User: The target is the tail terminator from Streptomycetaceae.

Target sequence: MTEPYLMPDSERIVLEALRTVLPGVRCAVYLPTDWQLALRETGGLVIARRVGGTMKDKRYVDEGMFVVQTYAAARADASLLARRARAGLVRLTFEQWGNTDGYLSRFREATGPFMTTDPMTEAQTDSYRFSANYMIATRPR

Starting binder: MNYLDELRENGYTETADELDSKEFKEGLTKEEQLDVDEEVFEIREGAKYTDEELIEYAKKTYKRVKARYAQ

Computed backbone of the complex, before any changes:
Amino acid sequence: MTEPYLMPDSERIVLEALRTVLPGVRCAVYLPTDWQLALRETGGLVIARRVGGTMKDKRYVDEGMFVVQTYAAARADASLLARRARAGLVRLTFEQWGNTDGYLSRFREATGPFMTTDPMTEAQTDSYRFSANYMIATRPR
Amino acid sequence: MNYLDELRENGYTETADELDSKEFKEGLTKEEQLDVDEEVFEIREGAKYTDEELIEYAKKTYKRVKARYAQ
Repeated sequence: MTEPYLMPDSERIVLEALRTVLPGVRCAVYLPTDWQLALRETGGLVIARRVGGTMKDKRYVDEGMFVVQTYAAARADASLLARRARAGLVRLTFEQWGNTDGYLSRFREATGPFMTTDPMTEAQTDSYRFSANYMIATRPR
Repeated sequence: MNYLDELRENGYTETADELDSKEFKEGLTKEEQLDVDEEVFEIREGAKYTDEELIEYAKKTYKRVKARYAQ
């Protein structure tokens, strides 16, 4: 019996990819408690997490649904950040970018970036969020 | 699914021909060939690529798969 294959940590790969393409932007899985300060003091905030997905029938491909949410103090800045995140993920997927655990092998837009409200921040007038859903596949090295 | 047929139907005939070439197939098992074909087919969904770009991607994928096999 061959040893079970451990699929890469796709959420970590995606988060590291976003950090690579968005220098000066705070990228995290959860909205940090200091999010108001982050929006004021940095180039913006990106929250990315895996919200679903399945291992494909090929045993070596893990396709996840990722929510990527971008925040900034101005609407135009949040929109730009969302578009830069998308473009960067497309580029790094073509480059087969990854870490020692695995690499990006497929990118597909399920829902393009659009402005949304976040219950955690909606009371604040200088907080704009765009949200997008991407299907992102990872493969082991 | 026959990924080469799908590539041809989507206008990527040169890419499919490259993947189907003797030189490309000679270094891979059939399962590995299917994986390369699928990966090339799938990358095209995320952006609009030319055949030249997809062939570059295919060659990169081929090298990676061969390196994994040699381990």

Reply: Every structure and effect on binding described here comes from computation, not experiment.

User: The first mutant combines p.Glu31Lys, p.Glu39Phe, p.Ala47Trp and p.Arg64Glu. On the target, Glu31 pairs with Arg59, Glu39 with Arg139, and Ala47 grazes Val90; Glu39 and Arg64 hydrogen-bond to Tyr103, and Arg64 also to Gln96. What happens?

Reply: It scores far below the starting design. Lys31 loses contact, Phe39 merely rests against target Arg139, Trp47 meets Val90, and Glu64 pairs with Arg141. Lost salt bridges and hydrogen bonds may outweigh the gains, though no mutation is isolated.

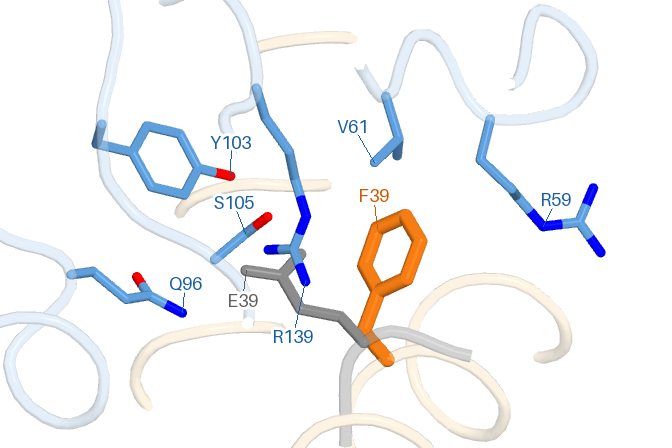
Binder p.Glu39Phe near target Tyr103 and Arg139, with the old side chain gray, the new one orange and target residues blue. Here and below, any dashes link polar atoms that lie close in one sampled model; the description keeps to bonds found in a majority of the models.

User: What about p.Glu31Leu, p.Glu38Asp, p.Tyr49Ser and p.Arg64Ile? The old residues contact target Arg59, Arg139, Phe94 and the Gln96/Tyr103 pair, respectively.

Reply: This mutant is far less likely to bind, by the model, and has no reliable placement. Disturbing polar and aromatic contacts together may be too much.

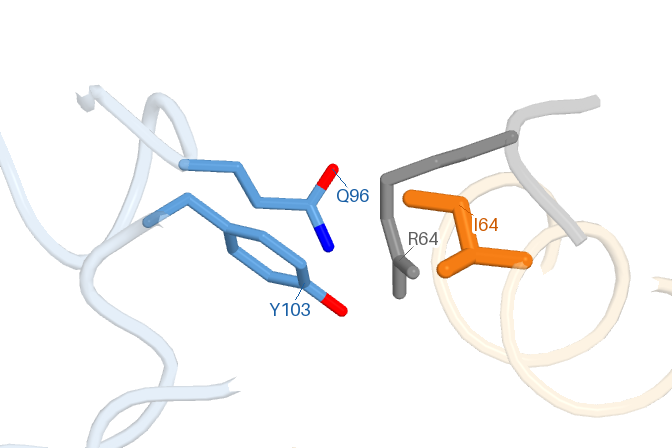
Binder p.Arg64Ile with target Gln96 and Tyr103.

User: Binder Ile43, in helix 3, sits against target Thr93 and Phe94. How does p.Ile43Tyr fare?

Reply: It is predicted to be harmful. Tyr43 keeps both partners, but binder Tyr49 leaves target Phe94, and Gly46 loses its backbone hydrogen bond to target Phe107. Other contacts form, so the cause is uncertain; the hydroxyl-bearing ring may fit awkwardly.

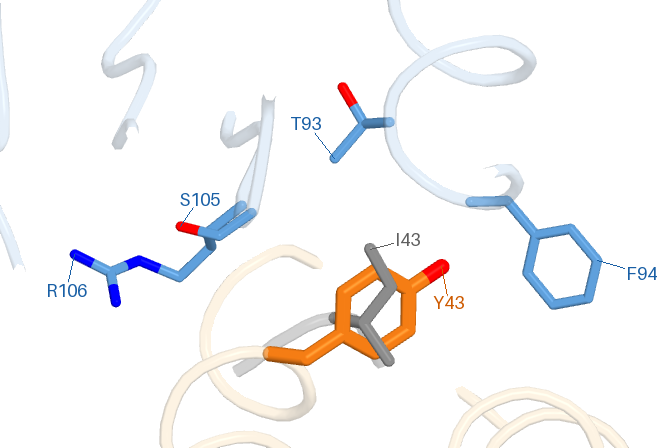
Binder p.Ile43Tyr with target Thr93 and Phe94.

User: And p.Glu39Asp alone? Glu39, also in helix 3, bonds to target Tyr103 and Arg139.

Reply: The model expects it to diminish binding. Asp39 keeps Arg139 but trades Tyr103 for target Ser105 and Arg106. The binder shifts, and its Glu38 and Glu45 lose their salt bridges. The charge is unchanged, so glutamate's longer reach probably matters.

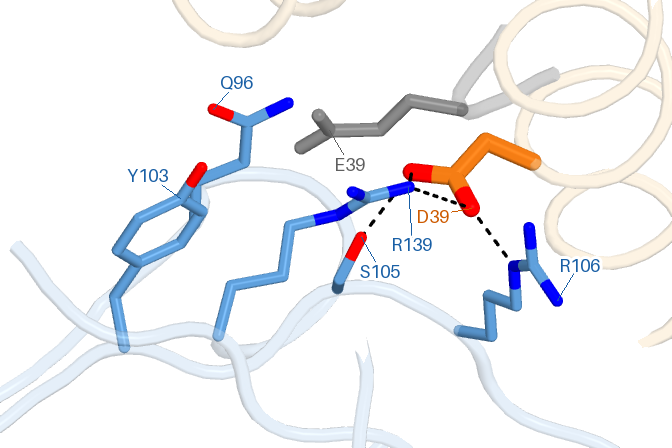
Binder p.Glu39Asp with target Tyr103, Ser105, Arg106 and Arg139.

User: Next come p.Glu39Trp, p.Ile43Asn, p.Lys60Tyr and p.Thr61Gln. Besides the Glu39 and Ile43 contacts, Lys60 hydrogen-bonds to the backbone of target Phe94, and Thr61 to Gln96.

Reply: The result is a much poorer predicted binder, with no trustworthy arrangement on the target. Replacing charged groups with rings and a hydrophobic group with an amide plausibly mismatches this surface.

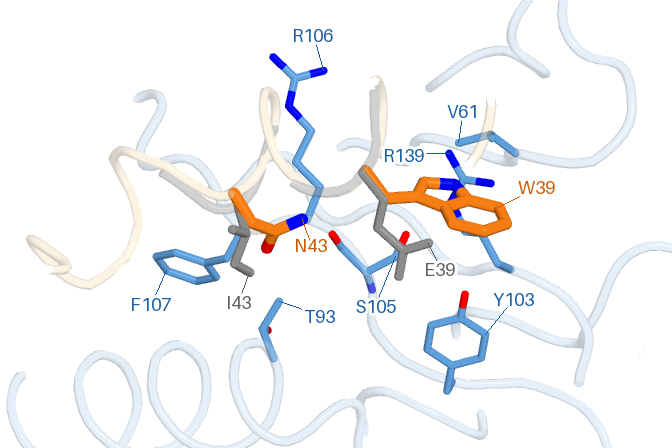
Binder p.Glu39Trp and p.Ile43Asn, overlaid on the earlier pose, near target Thr93, Tyr103 and Arg139.

User: What does p.Ala47Trp do by itself? Ala47, in the loop after helix 3, only brushes target Val90.

Reply: It is predicted to boost binding, and this mutant becomes the incumbent. Trp47 lies against target Val90 and Phe107, probably covering hydrophobic surface that alanine cannot reach. The gain comes despite binder Gly46 losing its backbone hydrogen bond and Ile43 leaving target Phe94. The first mutant's other changes evidently masked this benefit.

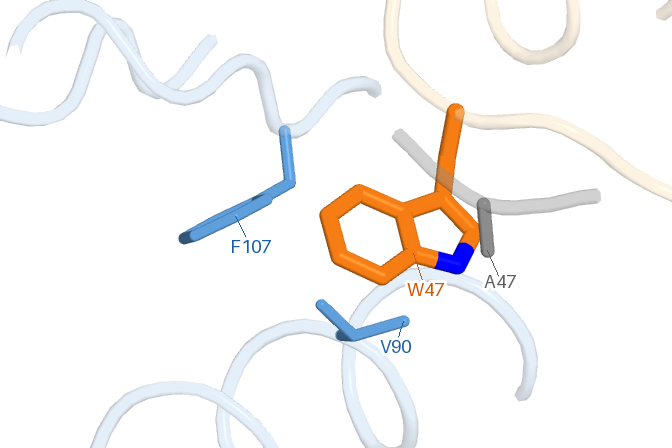
Binder p.Ala47Trp with target Val90 and Phe107.

User: Neighboring Gly46 lightly touches target Arg106, Phe107 and Arg108. What about p.Gly46Glu?

Reply: It scores far below the incumbent, and the model cannot place it with confidence. Nearby arginines might seem to invite an acid, but there may be no room for a side chain so close to the target strand.

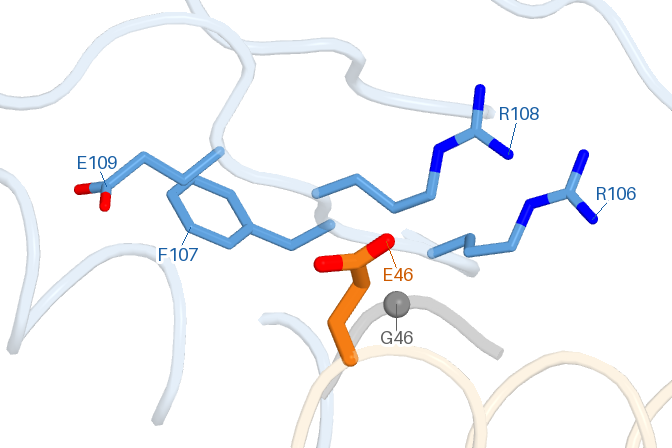
Binder p.Gly46Glu with target Arg106, Phe107, Arg108 and Glu109.

User: Binder Tyr12 is a loop residue without lasting target contact. Does p.Tyr12Asn matter?

Reply: It is predicted to be helpful and is carried forward. Asn12 also stays off the target, while binder Glu42 gains a hydrogen bond to target Ser105 and Lys60 regains one to the Phe94 backbone. Any effect is presumably indirect, and the contacts do not reveal how it arises.

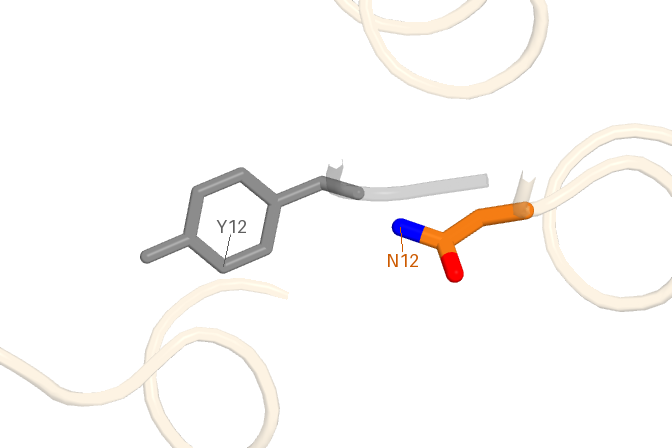
Binder p.Tyr12Asn, with the earlier binder overlaid on the mutant's pose and no target residue close enough to show.

User: What about p.Trp47Val, where the tryptophan spans target Val90 and Phe107?

Reply: That makes a poorer predicted binder. Val47 retains Val90 but misses Phe107, suggesting that this position needs size as well as hydrophobicity.

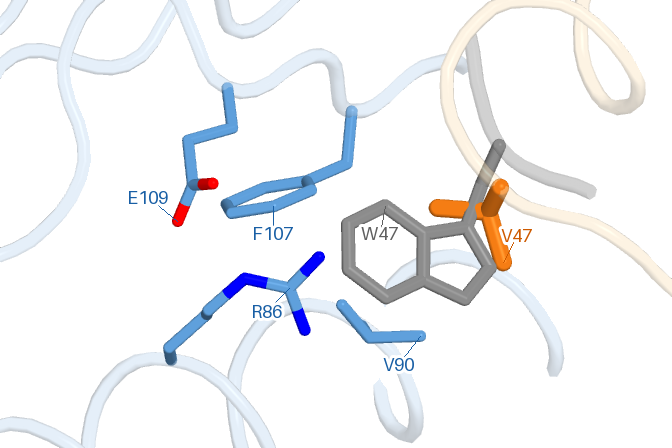
Binder p.Trp47Val with target Val90 and Phe107.

User: Now take p.Glu18Lys, p.Ile43Phe, p.Thr50Ser and p.Tyr62Arg. Only Ile43 has a steady target partner, Thr93.

Reply: This mutant scores above the incumbent and replaces it, with all four mutations. Phe43 reaches both target Thr93 and Phe94, while the other new residues stay off the interface. Binder Glu39 settles against target Tyr103, and Glu42 lets go of Ser105. A ring without tyrosine's hydroxyl may suit this patch, but the background differs from the tyrosine mutant's, and Phe43 cannot take sole credit.

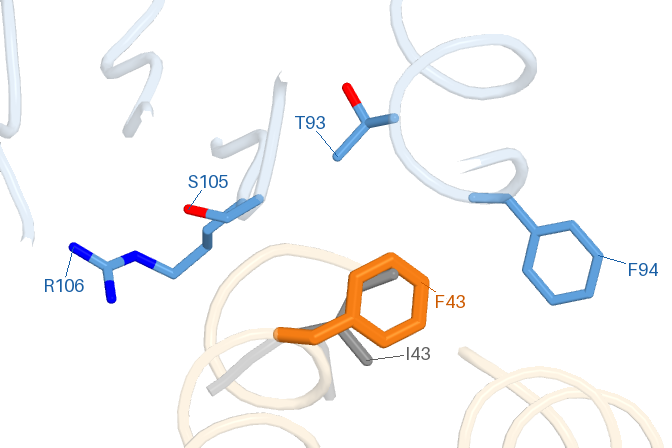
Binder p.Ile43Phe with target Thr93 and Phe94.

User: And p.Asp37Tyr? Asp37 is in helix 3, with no persistent target contact.

Reply: It is predicted to be harmless, but brings no gain, so Asp37 stays. Tyr37 finds no partner either, which likely explains the tie.

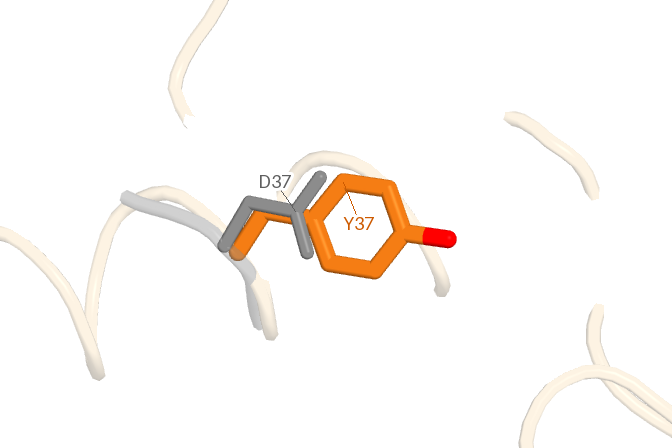
Binder p.Asp37Tyr, with no target residue near enough to draw.

User: Binder Arg68, in helix 4, hydrogen-bonds to target Tyr103. How does p.Arg68Lys compare?

Reply: It scores about level with the incumbent, which stands. Lys68 makes no stable contact, so that hydrogen bond appears dispensable.

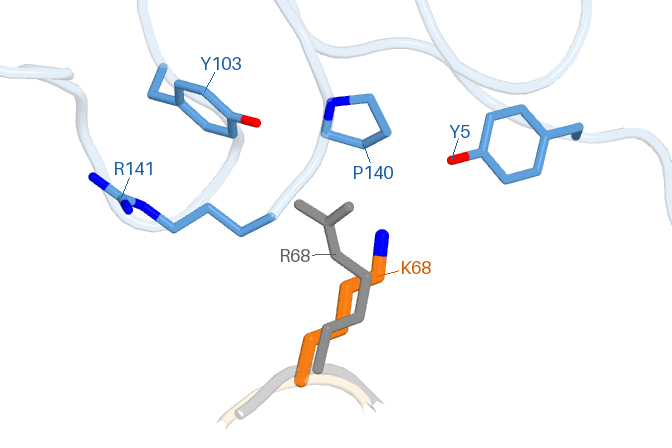
Binder p.Arg68Lys with target Tyr5, Tyr103, Pro140 and Arg141.

User: Consider p.Glu39Asp, p.Phe43Met, p.Trp47Phe and p.Arg64Glu. On the target, Glu39 touches Tyr103 and Arg139, Phe43 Thr93 and Phe94, and Trp47 Val90 and Phe107. Arg64 bonds to Gln96 and lies against Tyr103, near the like-charged Arg141.

Reply: By the model, this combination is much less likely to bind. Met43 keeps its partners, but Asp39 again swaps target Tyr103 for Arg106, Phe47 misses Phe107, and Glu64 gives up Gln96. The changes at 39 and 47 echo earlier setbacks, though their shares cannot be separated.

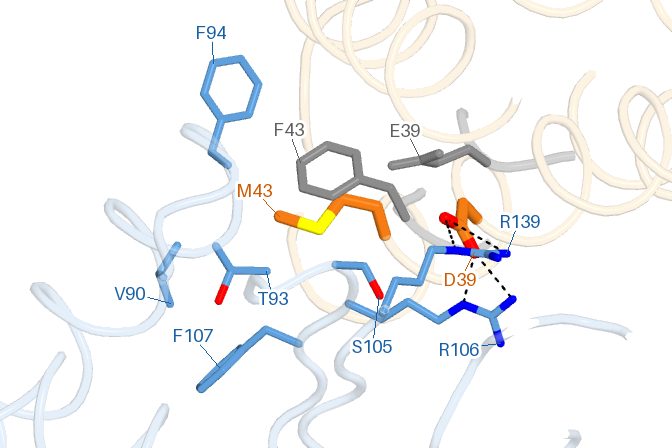
Binder p.Phe43Met and p.Glu39Asp with target Thr93, Phe94, Arg106 and Arg139.

User: Binder Tyr57, in helix 4, rests against target Phe94 and Gln96. What follows from p.Tyr57Asn?

Reply: It is predicted to diminish binding sharply, leaving no dependable model of the complex. A small amide probably cannot replace the ring's broad contact with Phe94.

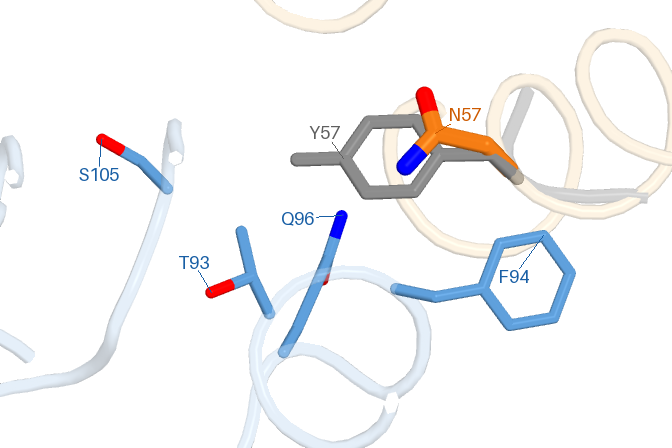
Binder p.Tyr57Asn with target Thr93, Phe94 and Gln96.

User: What about p.Leu34Glu, p.Gly46Ala, p.Glu56Lys and p.Tyr57Ala? Leu34 has no steady partner, Gly46 skims the target strand from Arg106 to Glu109, and Glu56 and Tyr57 both touch target Phe94.

Reply: The mutant scores far below the incumbent, and its placement is uncertain. Filling the space at Gly46 or removing the Tyr57 ring could each contribute, given the single mutants at those positions.

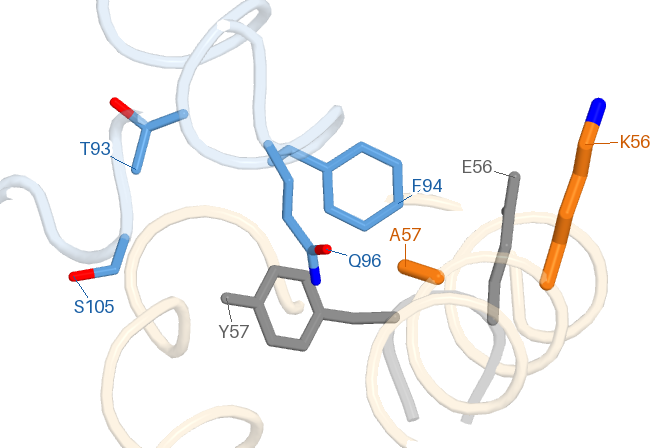
Binder p.Tyr57Ala and p.Glu56Lys with target Phe94 and Gln96.

User: And p.Trp47Glu, p.Lys60Arg, p.Thr61Ala and p.Arg62Ser? Trp47 covers target Val90 and Phe107, Lys60 bonds to the Phe94 backbone, Thr61 bonds to Gln96, and Arg62 has no regular partner.

Reply: This is a far poorer predicted binder, with no convincing position on the target. Putting a charge on the hydrophobic patch and removing the Thr61 hydroxyl are plausible causes, neither tested alone.

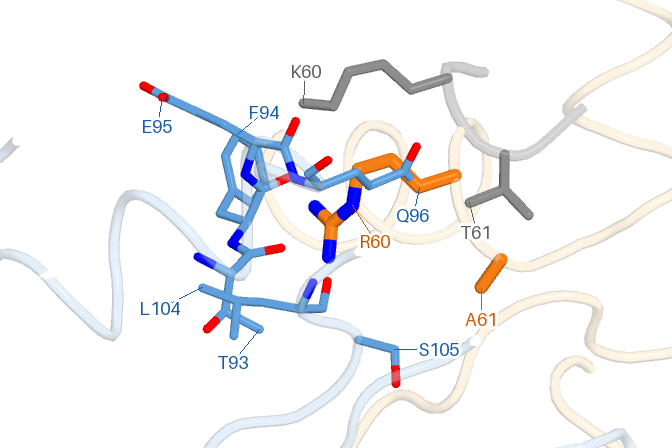
Binder p.Lys60Arg and p.Thr61Ala, overlaid on the earlier pose, with target Phe94 and Gln96.

User: Which design is best overall?

Reply: The incumbent, carrying p.Tyr12Asn, p.Glu18Lys, p.Ile43Phe, p.Ala47Trp, p.Thr50Ser and p.Tyr62Arg. It scores far above the start, with a confidently predicted interface.

Final sequence: MNYLDELRENGNTETADKLDSKEFKEGLTKEEQLDVDEEVFEFREGWKYSDEELIEYAKKTRKRVKARYAQ

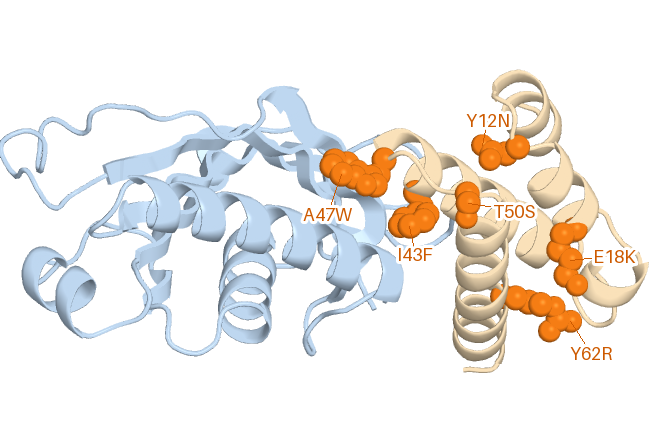
The whole final complex, target pale blue and binder pale orange, with side chains that differ from the start as orange spheres.

User: So what does this target want from a binder?

Reply: The predictions favor aromatic side chains over its hydrophobic surface: binder Trp47 on target Val90 and Phe107, and Tyr57 on Phe94 and Gln96. Phe43 on target Thr93 and Phe94 fits that picture, though it is never tested alone. Beside these, they favor glycine at binder position 46 and the full length of Glu39 to reach target Tyr103 and Arg139.

The best model also pairs binder Glu38 and Glu42 with target Arg139 and Arg106, and has Lys60, Thr61 and Arg64 hydrogen-bonding around target Phe94 and Gln96, though none of these is changed in isolation. Binder positions 37 and 68 look tolerant, while position 12 matters without touching the target.

The predictions argue against shrinking binder residues 47 or 57, adding a side chain at 46, shortening the acid at 39, or placing tyrosine at 43.